# Mutations in an antibody Fv designed against HPr

The target was the phosphocarrier protein HPr from Bacillota.

Target sequence: MVEQNVIVKNETGLHARPAASLVQFVKNFDGKVELIKDGKTANAKSIFNVMALGISQDTEVTVRLDGENEEENLKKLVEFIENLED

Starting Fv, numbered sequentially along each chain: VH: EVQLVQSGAEVKKPGSSVKVSCKASGYTFTDYSMHWVRQAPGQGLEWIGEIFPLGGNTNYNQKFKDRATLTVDKSTSTAYMELSSLRSEDTAVYYCARLDDDENGRLYLGIWGQGTLVTVSS VL: DIQMTQSPSSVSASVGDRVTITCKASQGERKFLAWYQQKPGKSPKLLIYAAGNLHSGVPSRFSDSGSGTDFTLTISSLQPEDFATYFCQQAYGSSLTFGGGTKVEIK

All structures and binding outcomes described here were predicted by computation, and none was measured in an assay.

Mutant 1. VH F52→L replaced a CDR-H2 phenylalanine that rested against target M51 and A52. Predicted binding was reduced relative to the starting design, which remained the incumbent, or best design so far. The mutant could not be placed reliably on the target, so its contacts were unknown. Leucine, though also hydrophobic, may have covered this patch less well than a broad ring.

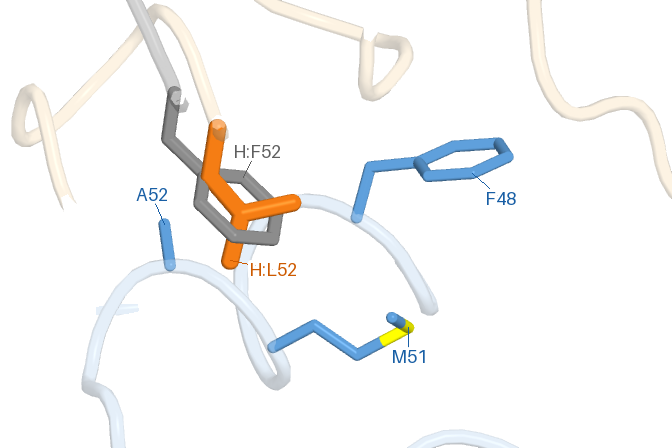
VH F52→L beside target F48, M51 and A52, with the old side chain in gray, the new one in orange and target residues in blue. The close-ups each come from a single predicted structure, whose polar contacts are dashed; the discussion ignores those that don't recur across predictions.

Mutant 2. VH D101→L removed a CDR-H3 aspartate that lay against target I47 and F48. The mutation reduced predicted binding and left the bound arrangement uncertain. Although these hydrophobic neighbors might seem to suit leucine, the aspartate may have helped to shape the loop or kept its charged end in water.

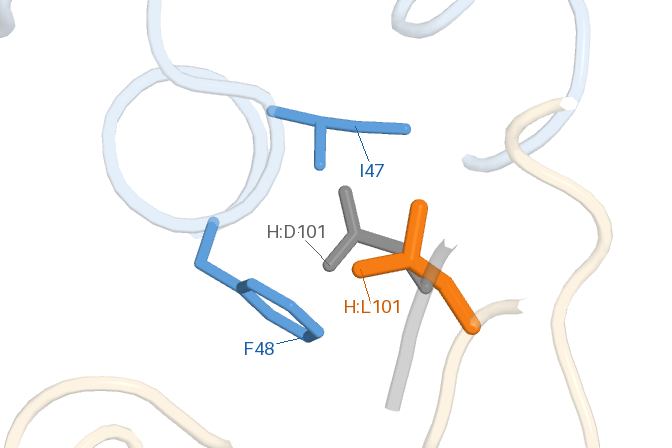
VH D101→L with target I47 and F48.

Mutant 3. VH F52→V put a short, branched side chain in place of the ring contacting target M51 and A52. Predicted binding was reduced. No dependable structure of the complex emerged, but valine probably lacked the reach and flat surface of phenylalanine.

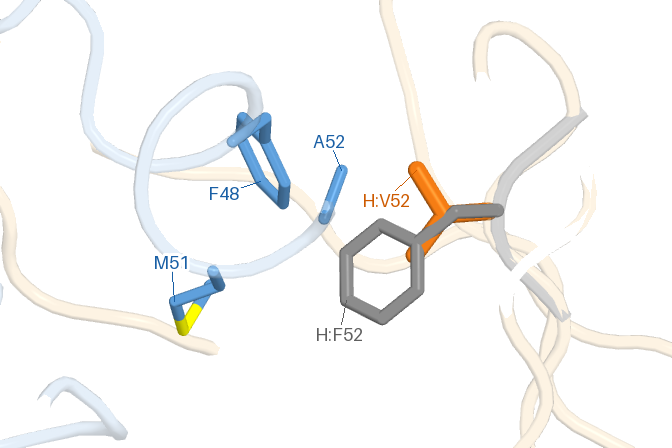
VH F52→V, superimposed on the earlier design's pose, with target F48, M51 and A52.

Mutant 4. VH L99→G deleted the CDR-H3 side chain at this position, which had leaned on target F48. The result was reduced predicted binding, without a trustworthy model of the contacts. Glycine would be expected both to leave the target's ring less covered and to loosen the loop.

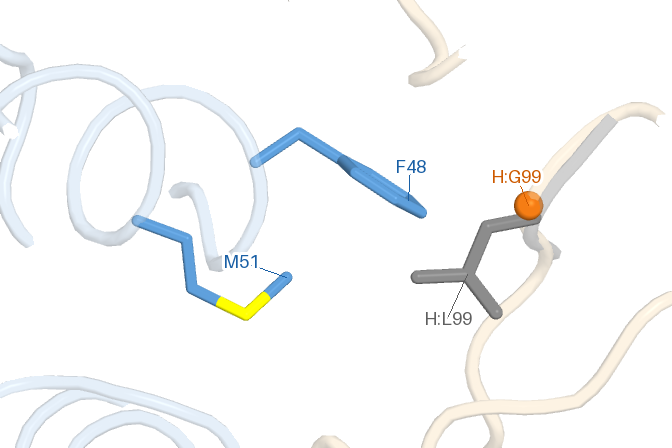
VH L99→G, superimposed on the earlier design's pose, with target F48 and M51.

Mutant 5. VH G55→N added a side chain to a CDR-H2 position that only grazed target K40. Predicted binding was greatly improved, and this mutant became the incumbent. The asparagine formed a hydrogen bond to the backbone of target A52. Its short amide probably helped anchor the loop through a main-chain group that glycine had not reached.

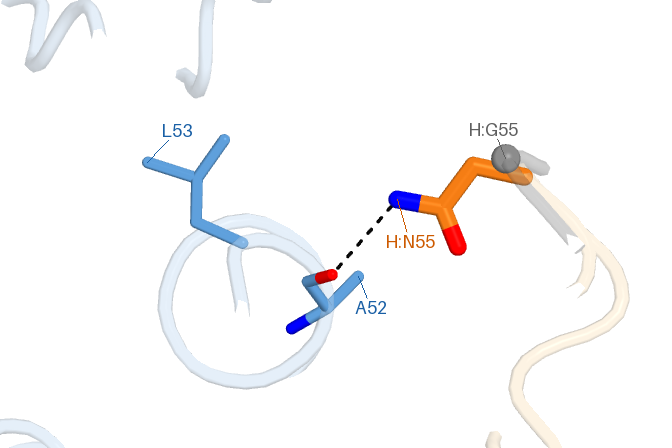
VH G55→N with target A52 and L53.

Mutant 6. VH L107→S altered a CDR-H3 leucine nestled among target A16, I47, F48 and M51. Compared with the new incumbent, predicted binding was greatly reduced. The mutant's position on the target was unresolved, though a small hydroxyl side chain was presumably a poor substitute for leucine in such nonpolar surroundings.

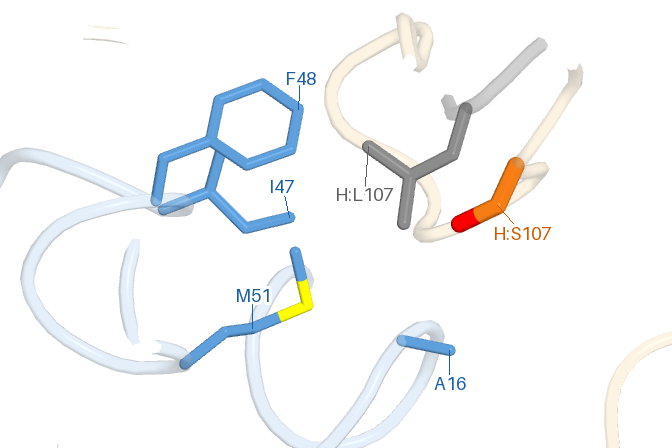
VH L107→S with target A16, I47, F48 and M51.

Mutant 7. VH N55→F exchanged the amide bonded to the backbone of target A52 for an aromatic ring. Predicted binding was essentially unchanged, and the incumbent kept its asparagine. The phenylalanine lay against target K40 and A52, while VH L54 and N57 gained packing against target A52. This added contact may have offset the lost hydrogen bond.

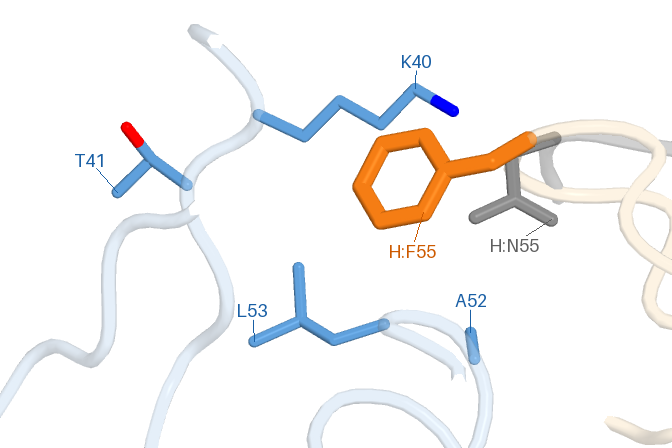
VH N55→F with target K40, T41, A52 and L53.

Mutant 8. VL A91→H enlarged a CDR-L3 residue that made only marginal contact with target A16. The mutation improved predicted binding and was carried forward alongside VH G55→N. Histidine settled against target A16, suggesting that its ring filled space left open between the two alanines.

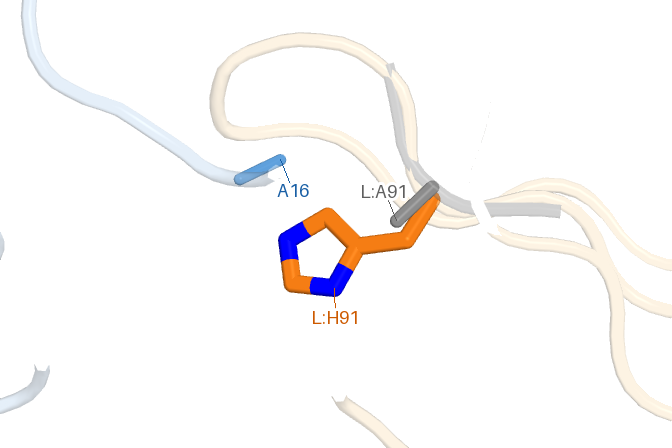
VL A91→H with target A16.

Mutant 9. VL G93→S changed a CDR-L3 glycine that skimmed target T12, H15 and A16. Predicted binding was reduced. Serine made contact with target T12, but VL F32 lost its packing against target A16. Even a small side chain may have shifted the neighboring loops, or disfavored a backbone shape available to glycine.

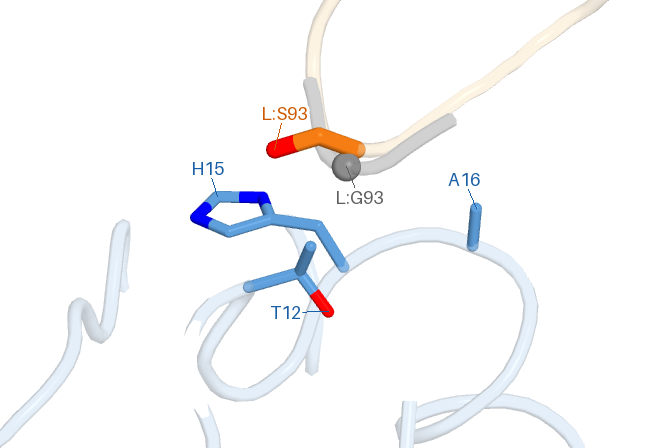
VL G93→S with target T12, H15 and A16.

Mutant 10. VL Y92→H replaced a CDR-L3 tyrosine that touched target T12 and, in the incumbent, hydrogen-bonded to target E11. This mutant showed reduced predicted binding. Histidine preserved the packing but not the hydrogen bond, probably because it could not extend as far toward the glutamate as the tyrosine hydroxyl did.

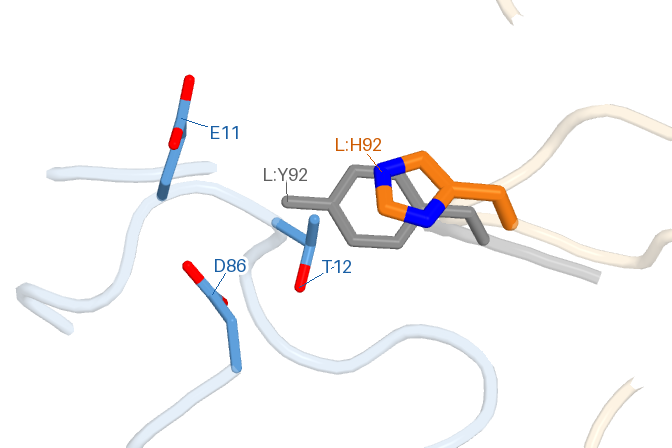
VL Y92→H with target E11, T12 and D86.

Mutant 11. VH F52→L recurred, now in an incumbent carrying VH N55 and VL H91, where the phenylalanine still covered target M51 and A52. Predicted binding was greatly reduced, and the complex could not be modelled with confidence. The gains at other positions apparently had not made the aromatic ring dispensable.

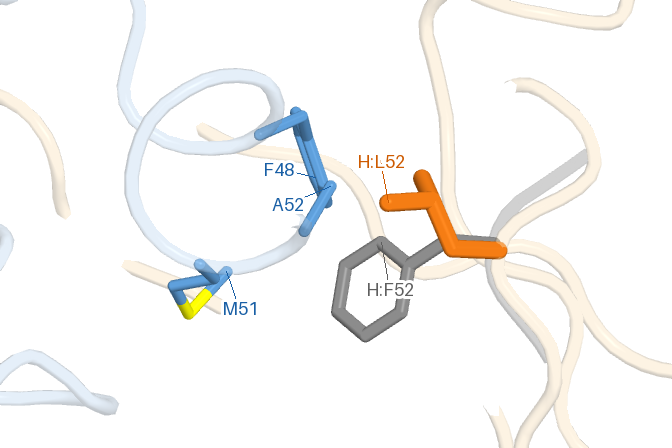
VH F52→L, superimposed on the earlier design's pose, with target F48, M51 and A52.

Mutant 12. VL E29→D shortened an acidic side chain in CDR-L1. The glutamate had formed a salt bridge with target R17 in the starting design but scarcely touched it in the incumbent. Predicted binding was improved, making this mutant the incumbent. Aspartate formed the salt bridge, and target R17 also gained hydrogen bonds from VL Q90 and the backbone of VL H91. The shorter acid may have held the arginine where CDR-L3 could engage it too.

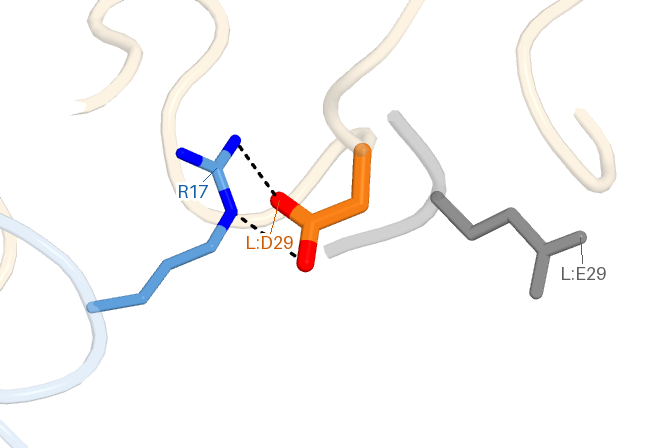
VL E29→D with target R17, the previous binder being superimposed on the new pose.

Mutant 13. VH N55→Q lengthened the amide side chain that touched target A52 and bonded to its backbone. The extra methylene reduced predicted binding. Glutamine lay against target K40 and A52, and VH N57 gained packing against target A52, but the hydrogen bond from VH position 55 was gone. Phenylalanine had made similar contacts without penalty, so a flexible polar chain perhaps compensated less well than a ring.

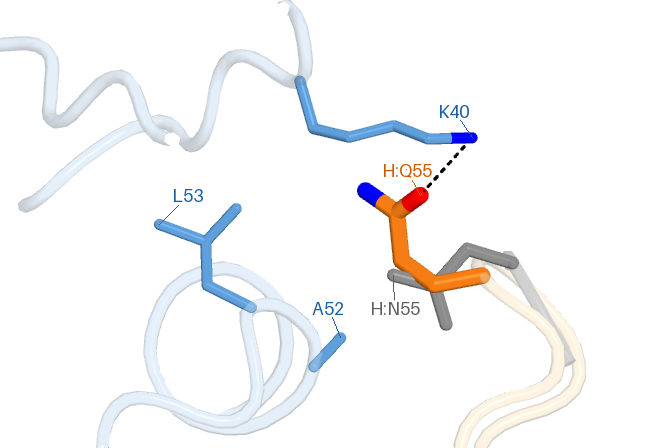
VH N55→Q with target K40, A52 and L53.

Mutant 14. VH F52→N substituted a small polar residue for the ring over target M51 and A52. Predicted binding was greatly reduced. Asparagine still touched target A52 and hydrogen-bonded to the backbone of target F48, but no longer covered target M51. VH S33 also lost contact with target F48, and the VH E103 backbone lost its bond to target Q24. The new hydrogen bond seemingly could not repay these losses.

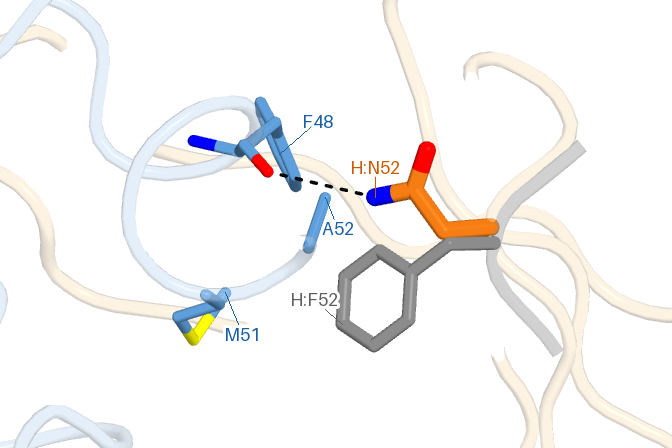
VH F52→N with target F48, M51 and A52.

Mutant 15. VH S33→F introduced a ring where a CDR-H1 serine touched target F48. It greatly reduced predicted binding. The ring contacted target F48, M51 and A52, VH F52 and L107 gained contact with target F48, and VH N57 hydrogen-bonded to target K40. However, packing was lost between VH F52 and target M51 and between VH N55 and target A52, as was the VH E103 backbone bond to target Q24. The added bulk probably displaced better-fitting neighbors.

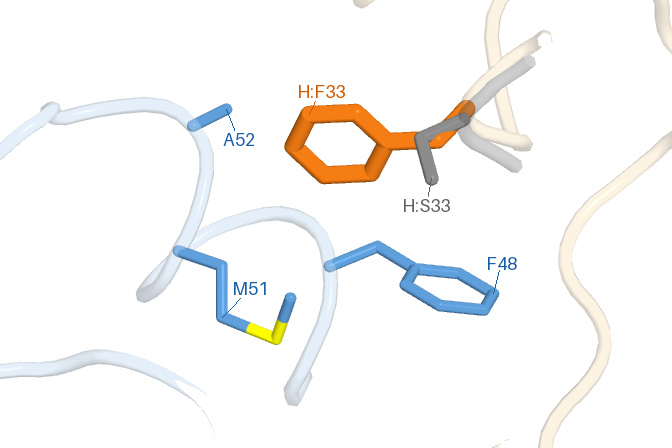
VH S33→F with target F48, M51 and A52.

Mutant 16. VH N104→F changed a CDR-H3 residue whose backbone hydrogen-bonded to target Q24. Predicted binding was about unchanged, so the incumbent stayed. Phenylalanine only brushed target A20 and Q24, and the bond was absent. This position therefore appeared to contribute little with either residue.

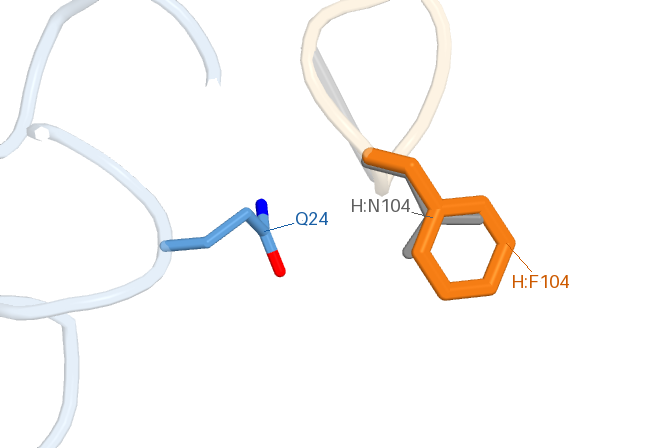
VH N104→F with target Q24.

Mutant 17. VH L54→F enlarged a CDR-H2 leucine that lightly touched target N49 and A52. Predicted binding was reduced. The ring rested on target N49, while VL Q90 and the VL H91 backbone lost their hydrogen bonds to target R17. The local contacts did not explain this effect on the other chain, although a shift of the whole Fv might have caused it.

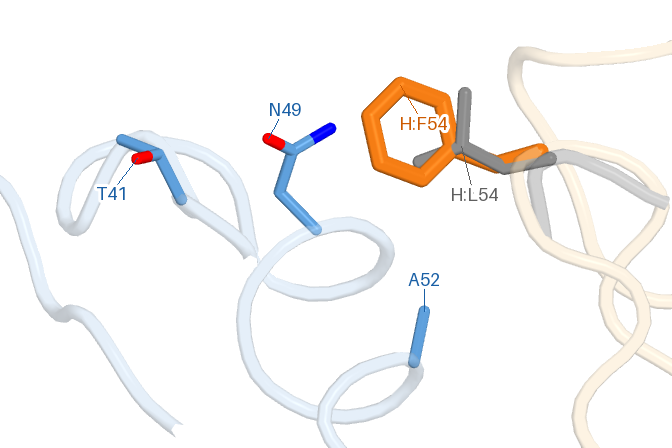
VH L54→F with target T41, N49 and A52.

The best design overall was mutant 12, which combined VH G55→N, VL A91→H and VL E29→D. Its predicted binding was greatly improved over the starting design, and its interface was modelled with confidence.

Final sequences: VH: EVQLVQSGAEVKKPGSSVKVSCKASGYTFTDYSMHWVRQAPGQGLEWIGEIFPLNGNTNYNQKFKDRATLTVDKSTSTAYMELSSLRSEDTAVYYCARLDDDENGRLYLGIWGQGTLVTVSS VL: DIQMTQSPSSVSASVGDRVTITCKASQGDRKFLAWYQQKPGKSPKLLIYAAGNLHSGVPSRFSDSGSGTDFTLTISSLQPEDFATYFCQQHYGSSLTFGGGTKVEIK

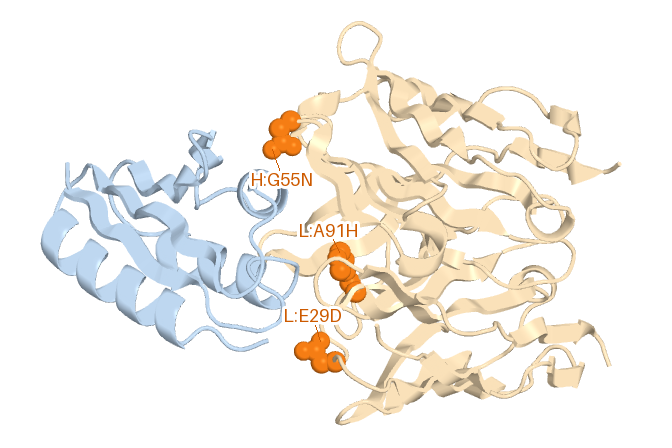
The final complex, with HPr in pale blue, the Fv in pale orange and the side chains that differ from the start as orange spheres.

Taken together, the predictions favored close, nonpolar coverage of target I47, F48, M51 and A52. This came from an aromatic ring at VH 52 and leucines at VH 99 and 107, accompanied by VH Y32 and a small residue at VH 33. Beside that patch, aspartate was preferred to leucine at VH 101. Asparagines at VH 55 and 57 bonded to the backbone of target A52, although phenylalanine served about as well at VH 55.

On the VL side, the predictions favored a short acid at position 29 for target R17, histidine at 91 against target A16, tyrosine at 92 beside target E11 and T12, and glycine at 93. They disfavored making the central hydrophobic residues smaller or polar, lengthening the amide at VH 55, and placing phenylalanine at VH 33 or 54, where new contacts came at the expense of existing ones.